# Nanobody substitutions against a Streptomyces acetyltransferase

The target, a Streptomyces acetyltransferase: MDLTRTDPEAADSVPADPLPADLVLTDLGPDDPRMAADVAPLIRALRPRLSADAFTAFAEEGHAQGLRFTVAYDTATGRALGAATHRVLATSRGRLLFVDDLVTAAGSRGRGIGARLMAELERRGRAEGCTRLELDSGTTNVEAHRFYHAHRLTVAAFHFGRELEPDPGEGRSGTDGGSGTDEGSGRDGDSGTDADSGRDRGPAGR

The starting nanobody, numbered sequentially along its chain: QVQLVESGGGLVQVGGSLRLSCVVSGSIFDTASVGWYRQAPGKRREMVADILELGLTFYAGSVKGRFTISRDNAKKTSYLQMNNVKPEDTGVYYCRLASFLDYWGQGTQVTVSS

All structures and outcomes here are computed predictions, with no affinity measured.

## Glu53 to Pro and Phe100 to Gly

Changing the nanobody's Glu53 to Pro and Phe100 to Gly is predicted to strengthen binding. In CDR2, Glu53 only grazes target Val24, whereas proline rests against it, a more natural nonpolar pairing. In CDR3, glycine gives up the ring's packing against target Arg124 and Glu128 and just brushes Asp27 and Arg124. Either substitution could account for the gain, and both enter the working design.

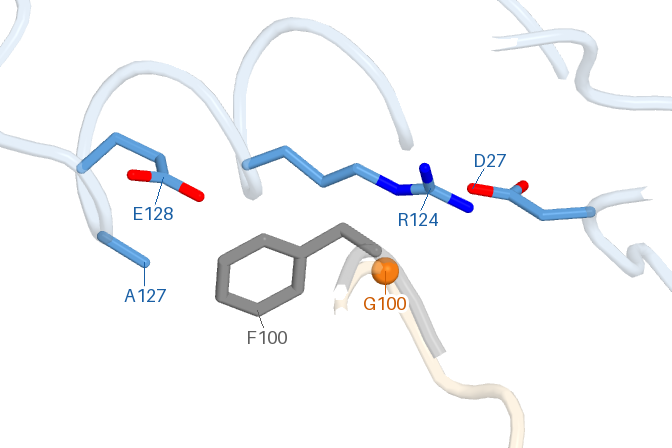
Phe100 to Gly near target Asp27, Arg124 and Glu128, with the old side chain gray, the new one orange and target residues blue. Throughout, dashed lines are the polar contacts of just the one model drawn; the discussion ignores those that don't recur across predictions.

## Arg96 to Lys and Gly100 to Glu

With Arg96 to Lys and Gly100 to Glu, both in CDR3, predicted affinity falls sharply. Arg96 hydrogen-bonds to the backbone of target Asp27, but the shorter lysine finds no lasting partner. Glu100 forms a salt bridge with target Arg123 and lies against Arg124, yet also approaches the negatively charged Glu128. Framework Arg45 loses its salt bridge to target Asp31. The new charge pair apparently cannot cover these costs, and neither substitution is kept.

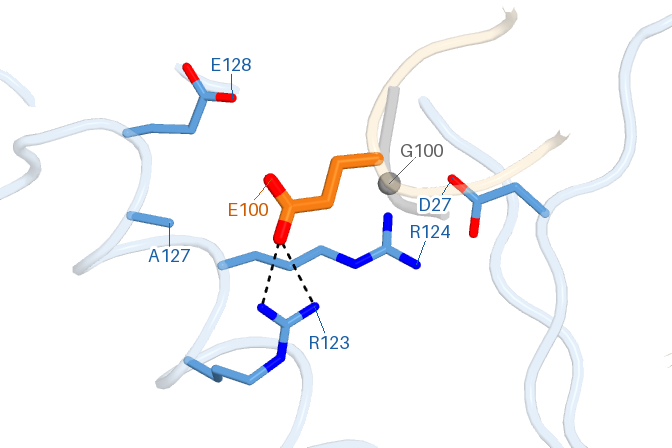
Gly100 to Glu beside target Arg123, Arg124 and Glu128.

## Leu52 to Phe and Pro53 to Val

The calculation disfavors Leu52 to Phe with Pro53 to Val. Leu52 sits against target Val24, Thr26 and Tyr73; phenylalanine trades Thr26 for Thr75, while Val53 lets go of Val24. The nanobody shifts, gaining contacts with target Ala76 and Thr77 but losing its Ser33 hydrogen bond and Arg45 salt bridge. The larger ring may fit this patch less well. The working design stands.

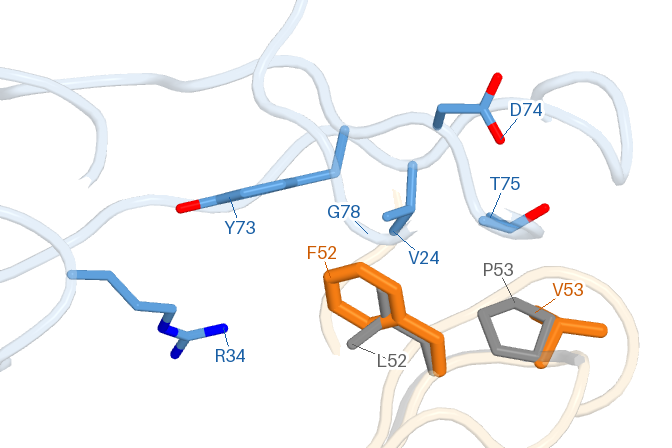
Leu52 to Phe and Pro53 to Val near target Val24, Tyr73 and Thr75, with the earlier binder laid onto the new pose.

## Leu56 to Val and Phe58 to Leu

Leu56 to Val together with Phe58 to Leu is expected to hurt badly. In the working design's CDR2, Leu56 covers target Tyr73 and Gly78, and Phe58 lies against Arg34 and Tyr73. The variant has no reliable placement on the target and is dropped. Shrinking both side chains plausibly leaves too little nonpolar surface around Tyr73.

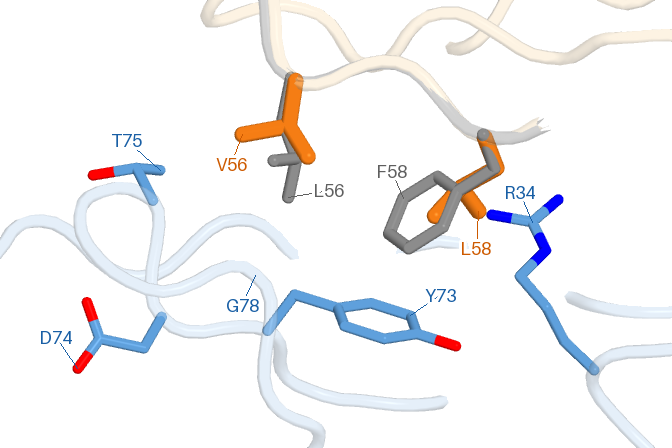
Leu56 to Val and Phe58 to Leu, overlaid on the earlier pose near target Arg34, Tyr73 and Gly78.

## Pro53 to Lys and Leu54 to Phe

Substituting Pro53 to Lys and Leu54 to Phe is predicted to weaken binding. Lysine retains the contact with target Val24, and phenylalanine extends position 54's reach from Thr75 to Ala21 and Val24. However, the pose moves and the nanobody's Leu56 leaves target Tyr73. Extra packing at the CDR2 tip may come at its neighbors' expense. Neither change carries forward.

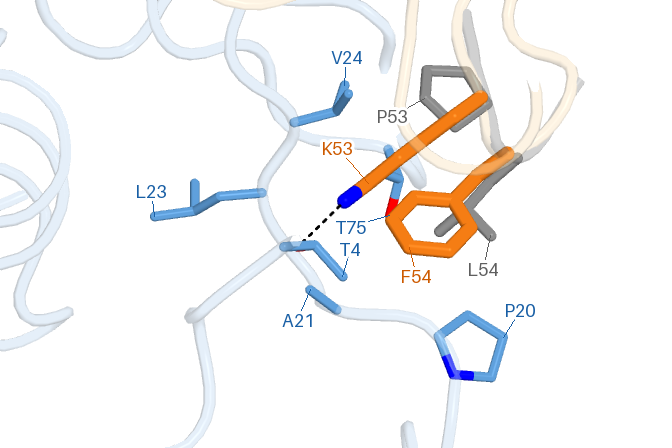
Pro53 to Lys and Leu54 to Phe near target Ala21, Val24 and Thr75, with the earlier binder laid onto the new pose.

## Leu54 to Lys and Leu101 to His

Predicted affinity rises with Leu54 to Lys and Leu101 to His. Lys54 preserves leucine's packing on target Thr75 and adds a salt bridge to Asp22. In CDR3, Leu101 scarcely reaches target Glu128, while histidine both rests against it and hydrogen-bonds to it. Each substitution offers a polar partner to an acidic residue, which probably explains the gain. Both join the working design.

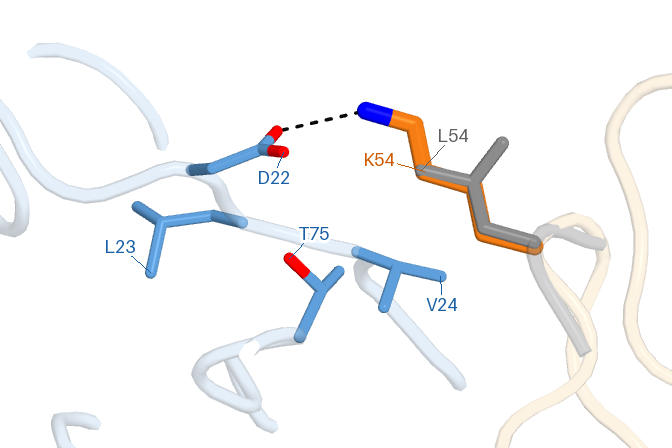
Leu54 to Lys beside target Asp22 and Thr75.

## Ser33 to Arg and Asp50 to Ser

Ser33 to Arg with Asp50 to Ser is predicted to impair binding severely. CDR1's Ser33 hydrogen-bonds to target Thr26, and CDR2's Asp50 forms a salt bridge with Arg34, despite lying near the like-charged Asp32. The variant finds no convincing pose and is set aside. Removing the acid while adding a bulky positive group could make the surface facing Arg34 inhospitable.

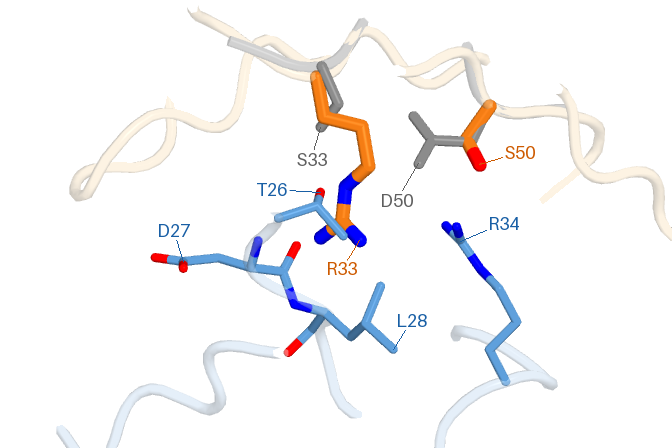
Ser33 to Arg and Asp50 to Ser, overlaid on the earlier pose near target Thr26 and Arg34.

## Phe58 to Ile and Gly100 to Lys

The calculation strongly disfavors Phe58 to Ile with Gly100 to Lys. Isoleucine removes the flat ring lying against target Arg34 and Tyr73. Lysine replaces a glycine whose backbone now hydrogen-bonds to target Asp27, bringing positive charge to a region containing Arg123 and Arg124. With no dependable pose, the cause is uncertain, and the working design is unchanged.

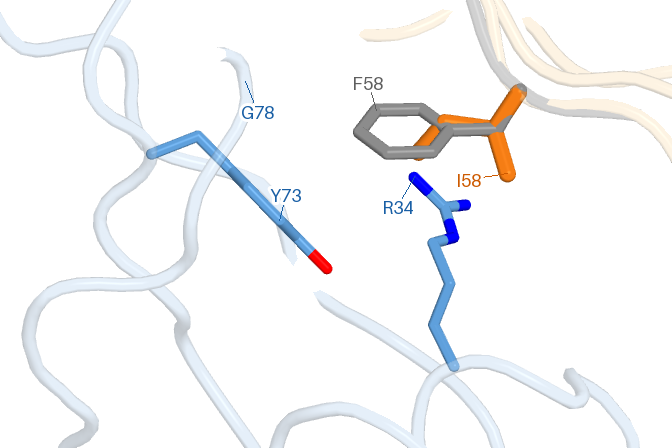
Phe58 to Ile, overlaid on the earlier pose beside target Arg34, Tyr73 and Gly78.

## Asp50 to Gln and Ser99 to Leu

Predicted affinity drops steeply with Asp50 to Gln and Ser99 to Leu. Glutamine can hydrogen-bond but cannot reproduce the salt bridge to target Arg34. CDR3's Ser99 only skims target Asp27, Glu120, Arg123 and Arg124, charged surroundings that may suit leucine poorly. The variant cannot be placed with confidence and is discarded.

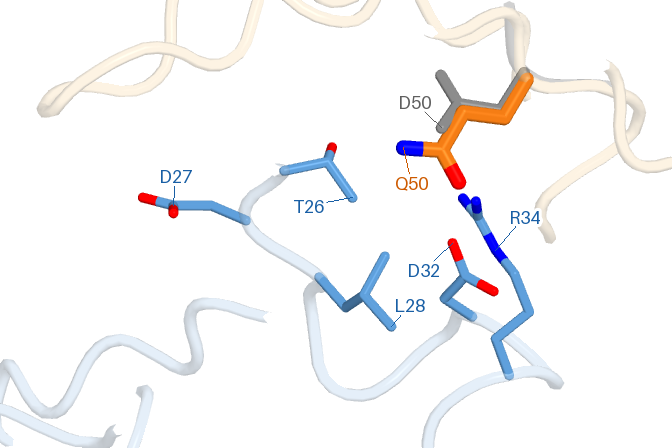
Asp50 to Gln, overlaid on the earlier pose near target Asp32 and Arg34.

## Leu52 to Val and Leu56 to Val

Shortening Leu52 to Val and Leu56 to Val is predicted to weaken binding greatly. At this stage Leu52 contacts target Val24 and Tyr73, and Leu56 contacts Gly78. Valine is also nonpolar, yet no credible pose emerges, suggesting that reach or shape matters at one or both positions. The leucines stay.

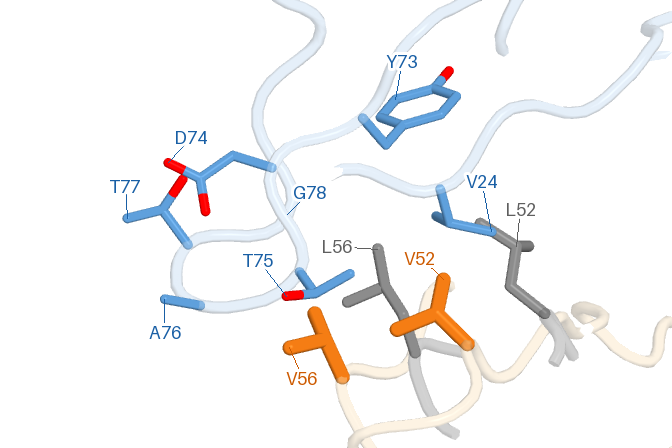
Leu52 to Val and Leu56 to Val near target Val24, Tyr73 and Gly78.

## Ser33 to Gly and Gly100 to Leu

Ser33 to Gly with Gly100 to Leu leaves predicted binding about the same. Glycine forfeits the hydrogen bond to target Thr26. Leu100 exchanges the backbone bond to target Asp27 for one to Arg68 and nestles against Arg68 and Glu128. The nanobody's Lys54 gains a bond to the target's Leu23 backbone, while Leu52 leaves Tyr73. Gains and losses seem to cancel, and the working design is retained.

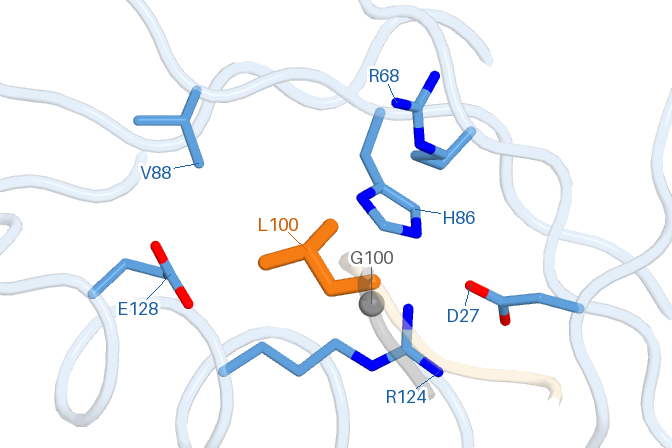
Gly100 to Leu near target Asp27, Arg68 and Glu128.

## Gly100 to Tyr and His101 to Leu

The calculation is essentially indifferent to Gly100 to Tyr with His101 to Leu. Tyrosine loses the backbone bond to target Asp27 but lies against Arg124 and Glu128, hydrogen-bonding to the latter. Leu101 largely withdraws from Glu128, so tyrosine appears to take over histidine's role. The pair is not adopted.

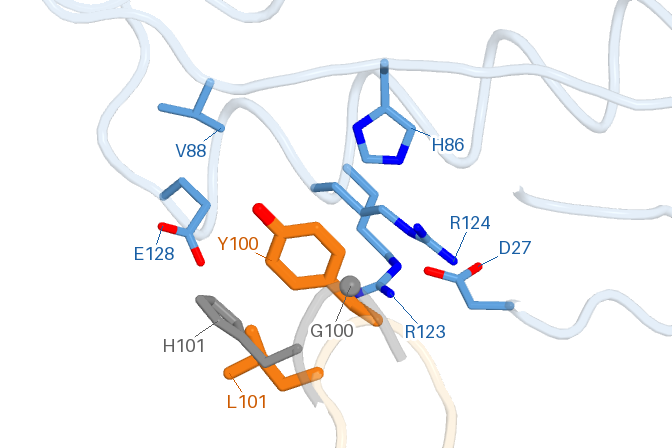
Gly100 to Tyr and His101 to Leu near target Asp27, Arg124 and Glu128.

## Phe58 to Ala and Ser99 to Ile

Phe58 to Ala with Ser99 to Ile is expected to hurt considerably. Alanine still touches target Arg34 but no longer reaches Tyr73, and isoleucine loses even serine's faint contacts. As the pose shifts, framework Tyr37 leaves target Asp31 and Gly100 loses its bond to Asp27. The missing ring is again a likely contributor, and the variant is dropped.

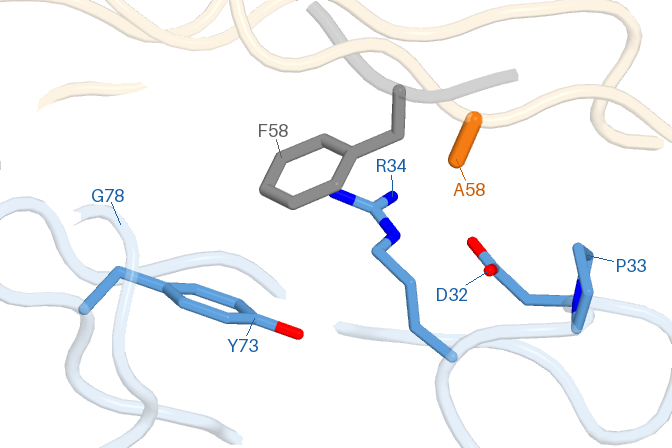
Phe58 to Ala beside target Arg34 and Tyr73.

## Asp30 to Ser and Ser99 to Gln

Asp30 to Ser with Ser99 to Gln is predicted to improve binding. Position 30 in CDR1 makes no persistent contact in either form. Gln99 replaces serine's glancing contacts by lying against target Leu19 and hydrogen-bonding to the backbone of Leu23 and Leu25. An amide suits such a strand edge because it can both donate and accept hydrogen bonds.

The nanobody resettles, bringing Pro53 onto target Thr75 and Leu56 onto Thr77. It gives up the Ser33 hydrogen bond, the Arg45 salt bridge and Tyr37's packing, and framework Glu46 approaches the like-charged target Asp31. Glutamine is the likelier source of the gain, though it is not tested alone. Both substitutions enter the working design.

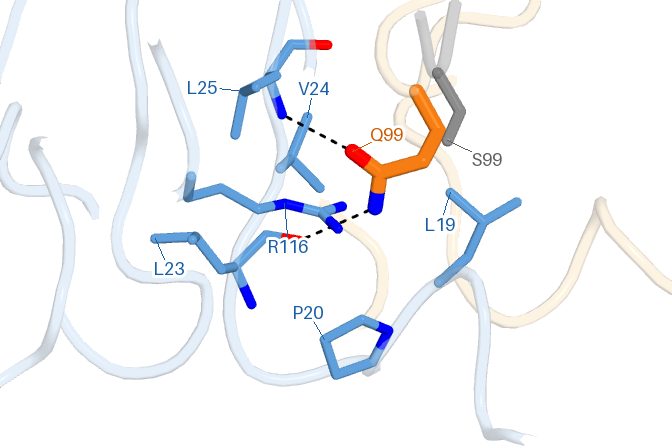
Ser99 to Gln near target Leu19, Leu23 and Leu25, with the earlier binder laid onto the new pose.

## Thr31 to Val and Gly100 to Phe

Predicted affinity falls with Thr31 to Val and Gly100 to Phe. In CDR1, valine loses threonine's contact with target Ala21. Gly100 now bonds through its backbone to target Leu25 and Arg124; phenylalanine replaces these bonds with packing against Arg68, His86, Arg124 and Glu128. The pose shifts, restoring Ser33's bond to target Thr26 but pulling Pro53 and Leu56 off Thr75 and Thr77. The added packing seems a poor exchange, and neither change is kept.

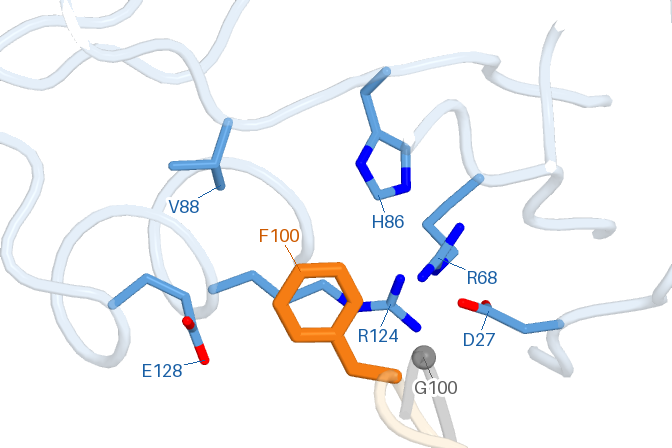
Gly100 to Phe near target Arg68, His86, Arg124 and Glu128, with the earlier binder laid onto the new pose.

## Asp50 to Ser and Gly100 to His

Asp50 to Ser with Gly100 to His is predicted to impair binding heavily. Serine reduces the salt bridge with target Arg34 to a hydrogen bond. Histidine leans on target Arg124 but lacks glycine's backbone bonds, and the displaced CDR2 again loses Thr75 and Thr77. Both losses may contribute, and the working design stands.

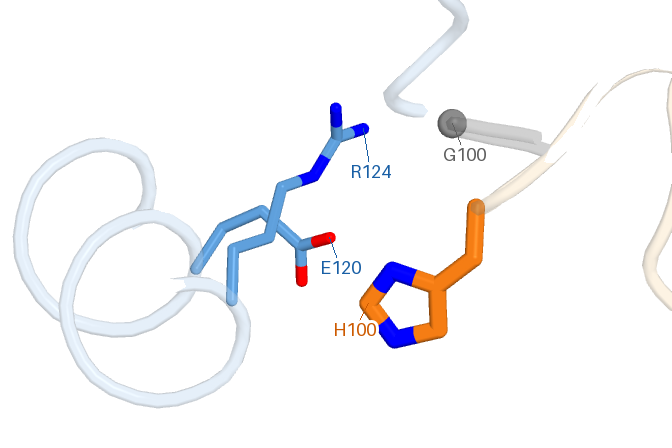
Gly100 to His near target Glu120 and Arg124, with the earlier binder laid onto the new pose.

## The resulting design

The best design overall carries Asp30 to Ser, Glu53 to Pro, Leu54 to Lys, Ser99 to Gln, Phe100 to Gly and Leu101 to His. It is predicted to bind far more strongly than the start, with a confidently modelled interface.

Its sequence: QVQLVESGGGLVQVGGSLRLSCVVSGSIFSTASVGWYRQAPGKRREMVADILPKGLTFYAGSVKGRFTISRDNAKKTSYLQMNNVKPEDTGVYYCRLAQGHDYWGQGTQVTVSS

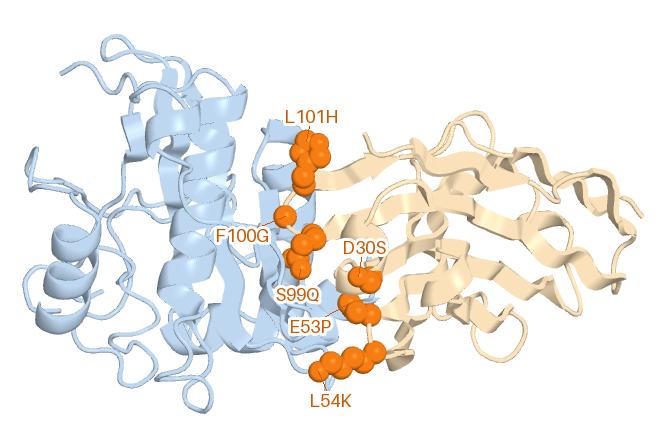
The final complex, with the target pale blue, the binder pale orange and side chains that differ from the start as orange spheres.

## What this target wants

The predictions favor an acidic nanobody residue at 50 facing target Arg34, and an aromatic ring at 58 against Arg34, Tyr73 and Gly78. Every variant replacing Asp50 or Phe58 fares much worse, although each carries a second substitution. Pro53, Lys54 and Leu56 cover target Val24 and the Thr75 to Thr77 loop. In the framework, Arg44 pairs with target Glu60, and Met47 holds Asp31 through Pro33.

In CDR3, the calculation favors side chains and backbone that hydrogen-bond to the target's Leu23 to Asp27 strand: Arg96, Gln99 and Gly100. Leucine and tyrosine at 100 are tolerated in the earlier pose, but no variant replacing the glycine improves the prediction. The interactions of Lys54 with target Asp22 and His101 with Glu128 do not persist in the final model, so they look less essential.

The predictions argue against neutralizing 50, shrinking 56 or 58, resizing Leu52, putting branched nonpolar residues at 99 and placing charge at 100. Added packing is not enough by itself, since larger side chains often accompany a shifted pose that loses contacts elsewhere.